The starting design is a nanobody that lies across the beta strands of its target, a single-stranded DNA-binding protein from Clostridiaceae, touching it with all three CDR loops and part of the framework. Both the complexes and the binding outcomes described here are computed predictions, with nothing measured.

Target: MNKVLLIGRIVKTPELRHTTEKNIPYLKFILAVDREFKNINKDKETDFIQIALWGRIAESLVEHLEKGRLINVIGRLKVGSYEIQEGERKYYAEIIAEQINFLDFKKEEKTN

Starting nanobody: EVQLVESGGGVVQPGGSLRLSCAASGSIFDFNVAAWYRQAPGKQRELVALIDTFERIESADSVKGRFTISRVNAKDTVYLQMNSLRPEDTALYYCYMLFFGLDDDPGYWGQGTLVTVSS

Numbering runs sequentially along each chain and follows no antibody scheme. CDR1 sits by the target's Arg17, Thr20 and Tyr26, while CDR2 covers its Ile30, Gln50 and Tyr82. CDR3 reaches the target's Trp54 and Tyr92 and forms salt bridges with its Arg76 and Lys78. Each step makes substitutions in the working design, the best nanobody so far, and is ranked against it.

We begin in CDR2 with Thr53Asn, at a threonine that only grazes the target's Lys28. The variant ranks lower and yields no reliable model of the complex. So slight a contact explains little, though threonine's branched side chain may help shape the loop.

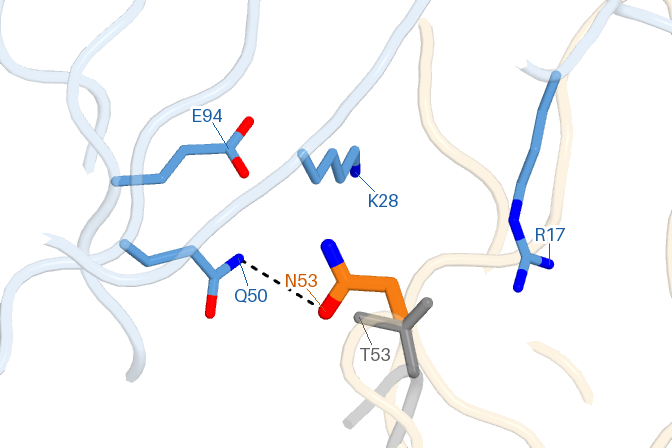
Thr53Asn near the target's Lys28 and Gln50, with the old side chain gray, the new one orange and target residues blue. Throughout, dashed lines are the polar contacts of just the one model drawn; some don't hold up in repeat predictions, and the text doesn't count them.

The next step pairs Gly101Leu with Leu102Glu in CDR3. The glycine's backbone hydrogen-bonds to the target's Lys78, while the leucine rests on Trp54 and makes a backbone hydrogen bond to Arg76. The predicted effect is negative. With no trustworthy pose, there is no telling which change is responsible.

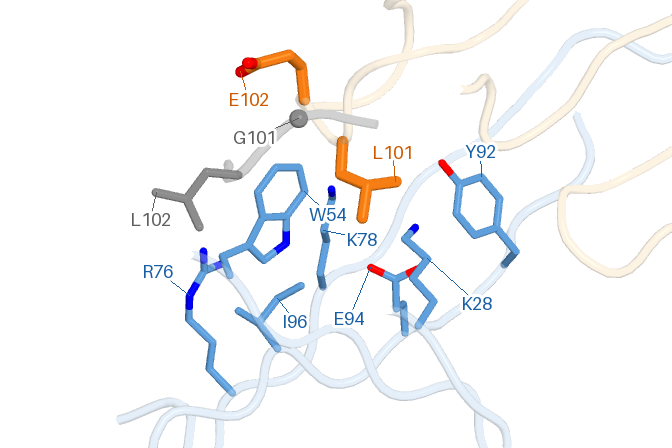
Gly101Leu and Leu102Glu overlaid on the earlier pose, near the target's Trp54, Arg76 and Lys78.

Back in CDR2, Leu50Arg replaces a leucine lying against the target's Tyr82, and Arg56Lys replaces a hydrogen-bond partner of its Gln50. This pair ranks lower, and its placement is uncertain. A charge may be a poor substitute for leucine against an aromatic ring, or the shorter lysine may miss the hydrogen bond.

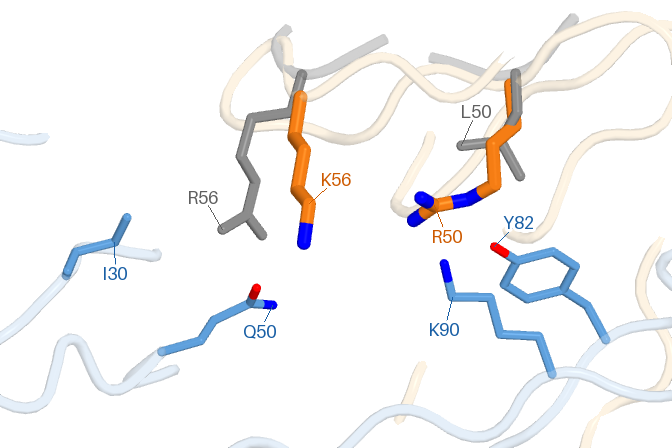
Leu50Arg and Arg56Lys, with the target's Ile30, Gln50, Tyr82 and Lys90.

Val33Ile, Phe99Leu and Leu102Glu come together. Val33 in CDR1 touches the target's Tyr82, Phe99 has no consistent partner, and Leu102 contacts the target's Trp54 and Arg76. The predicted effect is positive, and all three enter the working design. Ile33 keeps the tyrosine contact, Leu99 remains unpaired, and Glu102 still lies on Trp54, plausibly using its carbon stem. The binder's Phe100 gains a contact with the target's Ala52, while its Tyr37 loses one with Ile84. A better overall fit is possible, but no single substitution can take the credit.

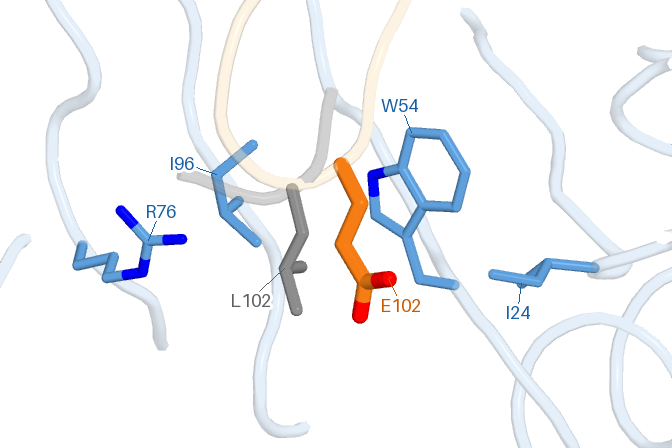
Leu102Glu among the target's Ile24, Trp54, Arg76 and Ile96.

Leu98Phe enlarges a CDR3 side chain that sits against the target's Tyr92. The variant ranks far lower, with no dependable pose. Both residues are hydrophobic, so shape is the likely problem: a rigid ring may not fit where leucine does.

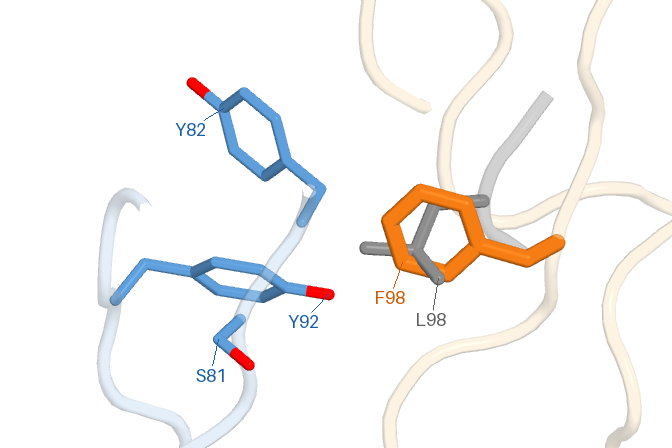
Leu98Phe beside the target's Ser81, Tyr82 and Tyr92.

Next come Phe54Ile, Phe100Val and Gly101Ser. Phe54 touches the target's Ile30, Phe100 spreads over its Tyr26, Lys28, Ala52 and Glu94, and Gly101 bonds to its Lys78 through the backbone. The ranking is essentially unchanged, so the working design stays. Ile54 keeps the Ile30 contact, Val100 settles on Tyr26 and Trp54, and Ser101 only brushes Trp54 and Lys78. Smaller hydrophobic residues seem adequate at 54 and 100 in this combination.

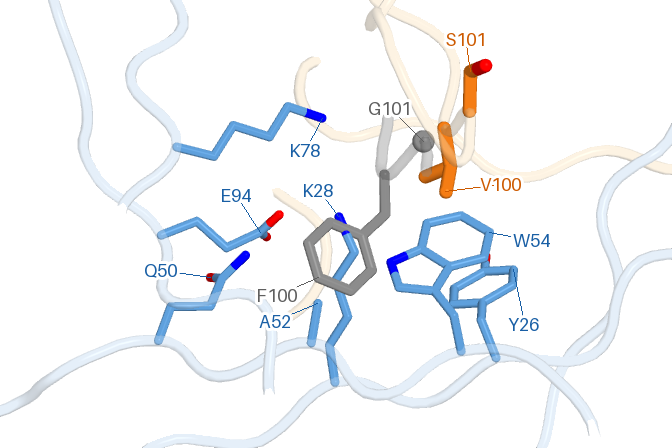
Phe100Val and Gly101Ser, with the target's Tyr26, Lys28, Trp54 and Lys78.

Asn32Asp puts a charge on a CDR1 residue in faint contact with the target's Lys28, Gln50, Tyr92 and Glu94. The predicted effect is negative, and the complex cannot be modeled with confidence. With both a lysine and a glutamate nearby, an acid could be attracted or repelled depending on exactly where it sits.

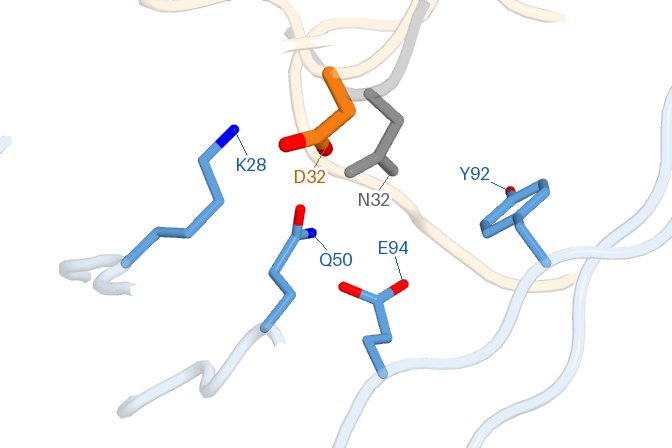
Asn32Asp overlaid on the earlier pose, among the target's Lys28, Gln50, Tyr92 and Glu94.

Another step combines Phe29Ala, Gly101Leu and Gly107Arg. The binder's Phe29 skims the target's Arg17, Gly101 has its backbone bond to Lys78, and Gly107 has no lasting contact. This variant ranks higher and becomes the working design. Ala29 still skims Arg17, and Leu101 preserves the backbone bond. Arg107 adds a hydrogen bond to the backbone of the target's Ser81, which may help despite the like charge of Arg89 nearby. Both substitutions that ranked lower as a pair in the second step are now present, so context evidently matters.

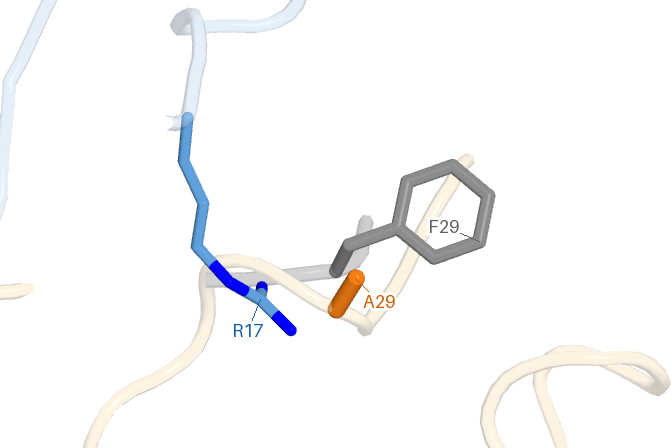
Phe29Ala beside the target's Arg17, with the old binder overlaid on the new pose.

Glu58Lys reverses a CDR2 charge that forms a salt bridge with the target's Lys90, and Tyr96Lys replaces a ring at the base of CDR3 that hardly touches its Tyr82. The predicted effect is strongly negative, and no reliable pose emerges. Setting lysine opposite lysine is a likely cost, though losing the tyrosine could also unsettle the nanobody itself.

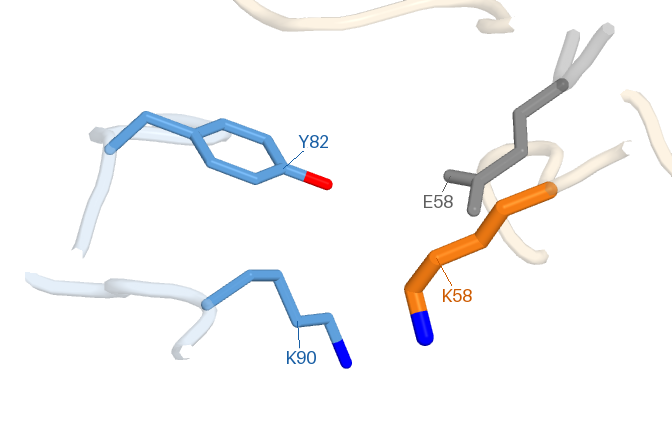
Glu58Lys, with the target's Tyr82 and Lys90.

Arg107Pro changes the residue that bonds to the target's Ser81 backbone and lies near its Arg89. It ranks much lower. Proline finds no stable partner, and the losses spread: the binder's Asp30 and Asp105 lose their salt bridges with the target's Arg17 and Lys78, and Glu102 leaves Trp54. Proline cannot donate the hydrogen bond, and its constrained backbone probably distorts CDR3 too.

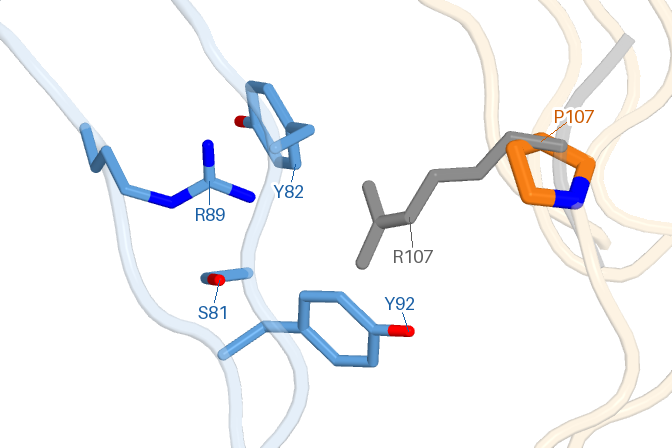
Arg107Pro near the target's Ser81, Tyr82, Arg89 and Tyr92.

Asp30Ser, Glu58Arg and Phe100Arg touch all three loops. Asp30 pairs with the target's Arg17 and hydrogen-bonds to its Tyr26, Glu58 pairs with Lys90, and Phe100 rests on Tyr92 with a backbone bond to Lys28. Together they have a large negative predicted effect. Ser30 stays on Tyr26 and Arg58 lies against Ile84, but both original salt bridges are gone. Arg100 keeps the phenylalanine's contacts and gains a bridge to Glu94, while bringing positive charge close to Lys28. All three changes make the binder more positive opposite basic target residues, a plausible reason for the drop.

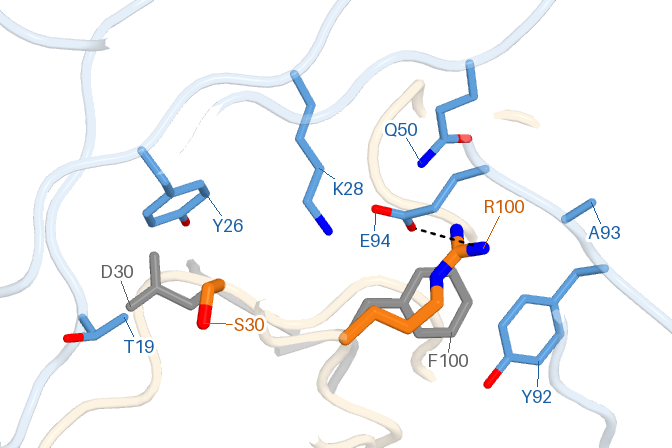
Phe100Arg and Asp30Ser, with the target's Tyr26, Lys28, Tyr92 and Glu94.

Asn32Asp returns, in a working design where Asn32 now hydrogen-bonds to the target's Lys28. Here it ranks higher and is kept. Asp32 lies against Lys28 and forms a salt bridge with it, although the target's Glu94 is close and the binder's Asp30 loses some contact with Tyr26. The substitutions adopted at 29, 101 and 107 may have positioned this residue so that attraction now outweighs repulsion.

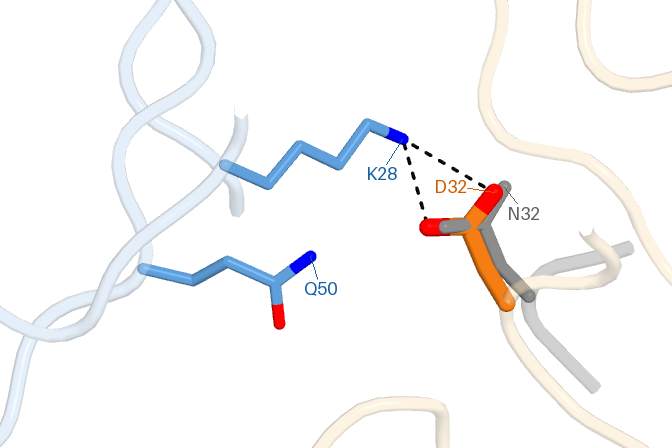
Asn32Asp beside the target's Lys28 and Gln50.

Leu99Phe and Leu101Gly restore two starting residues. Leu99 has no regular partner, while Leu101 touches the target's Trp54 and keeps the backbone bond to Lys78. The predicted effect is neutral, and the leucines stay. Phe99 reaches the target's Tyr26, Lys28 and Trp54, and Gly101 holds only the backbone bond. The ring may make up for the lost leucine, with other gains and losses around the interface roughly canceling.

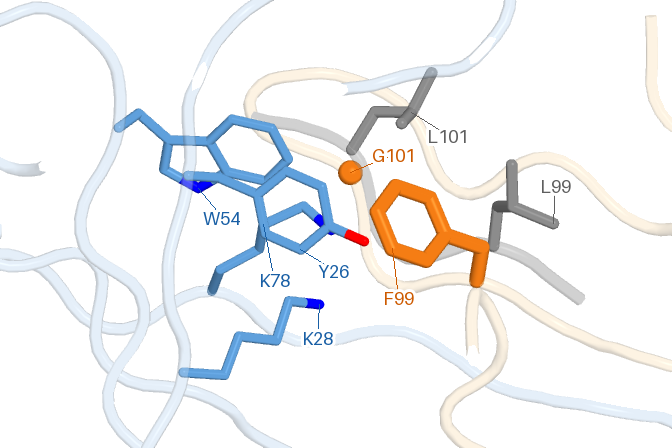
Leu101Gly and Leu99Phe, with the target's Tyr26, Lys28, Trp54 and Lys78.

Ser27Tyr, Phe54Asp and Leu98Val follow. Ser27 touches and hydrogen-bonds to the target's Thr20, Phe54 covers its Lys28, Phe29, Ile30 and Gln50, and Leu98 meets its Tyr92. The trio ranks lower. The new residues keep only glancing contact with Thr20, Ile30 and Tyr92, respectively. Aspartate is probably ill suited to a largely nonpolar patch and valine may be too short, but their shares cannot be separated.

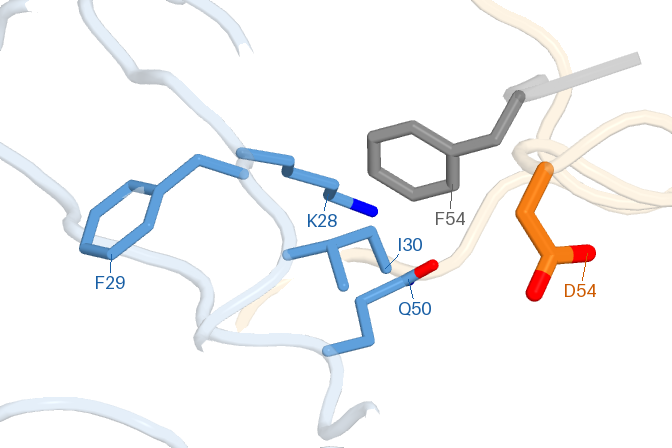
Phe54Asp facing the target's Lys28, Phe29, Ile30 and Gln50.

In CDR3, Asp105Ile removes a salt bridge with the target's Lys78 and a hydrogen bond to its Tyr92, while Pro106Lys replaces a residue with no settled contact. The predicted effect is positive, and both are carried forward. Ile105 lies against Tyr92, and Lys106 forms a salt bridge with the target's Glu21. The pose also shifts, bringing the binder's Ile28 onto Arg17 and letting Asp32 bond to Gln50. The gain may owe as much to this repositioning as to either new side chain.

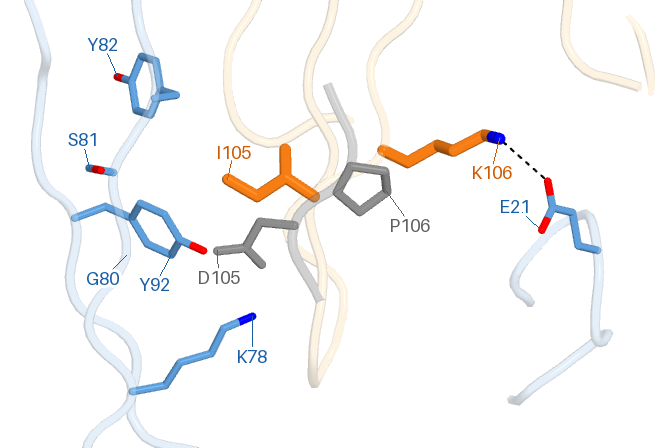
Asp105Ile and Pro106Lys, with the target's Glu21, Lys78 and Tyr92.

Thr53Leu, Phe100Arg and Leu101Glu form the next step. Thr53 now hydrogen-bonds to the target's Gln50, Phe100 lies against its Tyr82, Tyr92 and Glu94, and Leu101 rests on Trp54, with backbone bonds from the latter two to Lys28 and Lys78. The variant ranks lower. Leu53 trades Gln50 for contact with Lys28, and Glu101 keeps the leucine's contacts while adding Thr19. Arg100 bridges to Glu94 and bonds to Gln50 and Tyr82, but again sits near Lys28, and the binder's Ile105 leaves Tyr92. The added polar contacts may not repay the cost of burying charges.

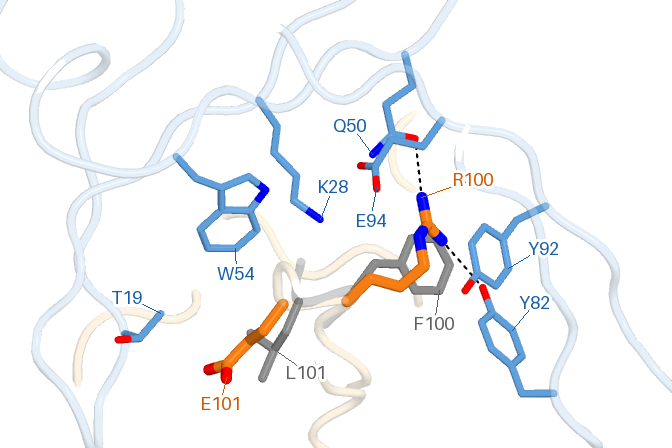
Phe100Arg and Leu101Glu, with the target's Lys28, Trp54, Tyr82, Tyr92 and Glu94.

The best design is therefore the one reached with Asp105Ile and Pro106Lys, which also carries Phe29Ala, Asn32Asp, Val33Ile, Phe99Leu, Gly101Leu, Leu102Glu and Gly107Arg. It ranks far higher than the start, and its interface is predicted with confidence.

Final nanobody: EVQLVESGGGVVQPGGSLRLSCAASGSIADFDIAAWYRQAPGKQRELVALIDTFERIESADSVKGRFTISRVNAKDTVYLQMNSLRPEDTALYYCYMLLFLEDDIKRYWGQGTLVTVSS

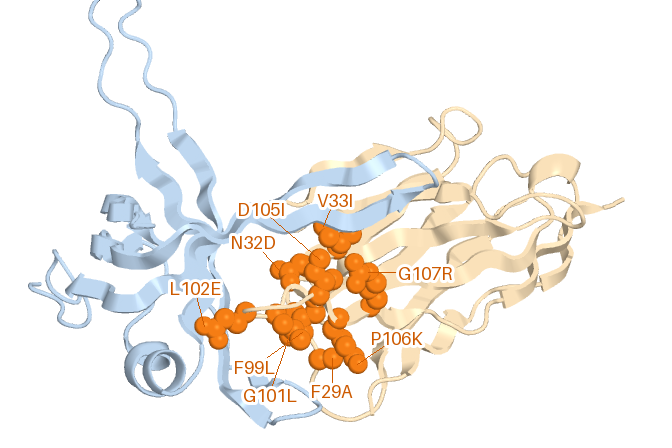
The final complex, with the target pale blue, the binder pale orange and side chains that differ from the start as orange spheres.

Against this target, the predictions favor a hydrophobic center. The binder's Ile33, Leu98, Phe100 and Ile105 cover the target's Tyr82 and Tyr92, while Leu99 and Leu101 meet its Tyr26 and Trp54. Position 98 appears to need leucine's size, position 54 a nonpolar side chain for the target's Ile30, and position 53 a threonine, which ends up bonded to Gln50.

Around that center, the predictions favor matched charges: the binder's Asp32, Glu58 and Glu102 against the target's Lys28, Lys90 and Arg76, and its Lys106 against Glu21. Asp32 helps only in a suitable background. The clearest things to avoid are phenylalanine at 98, proline at 107 and asparagine at 53, each tested alone. Positive charge at 58 or 100 also looks unfavorable, though it was only tried alongside other substitutions.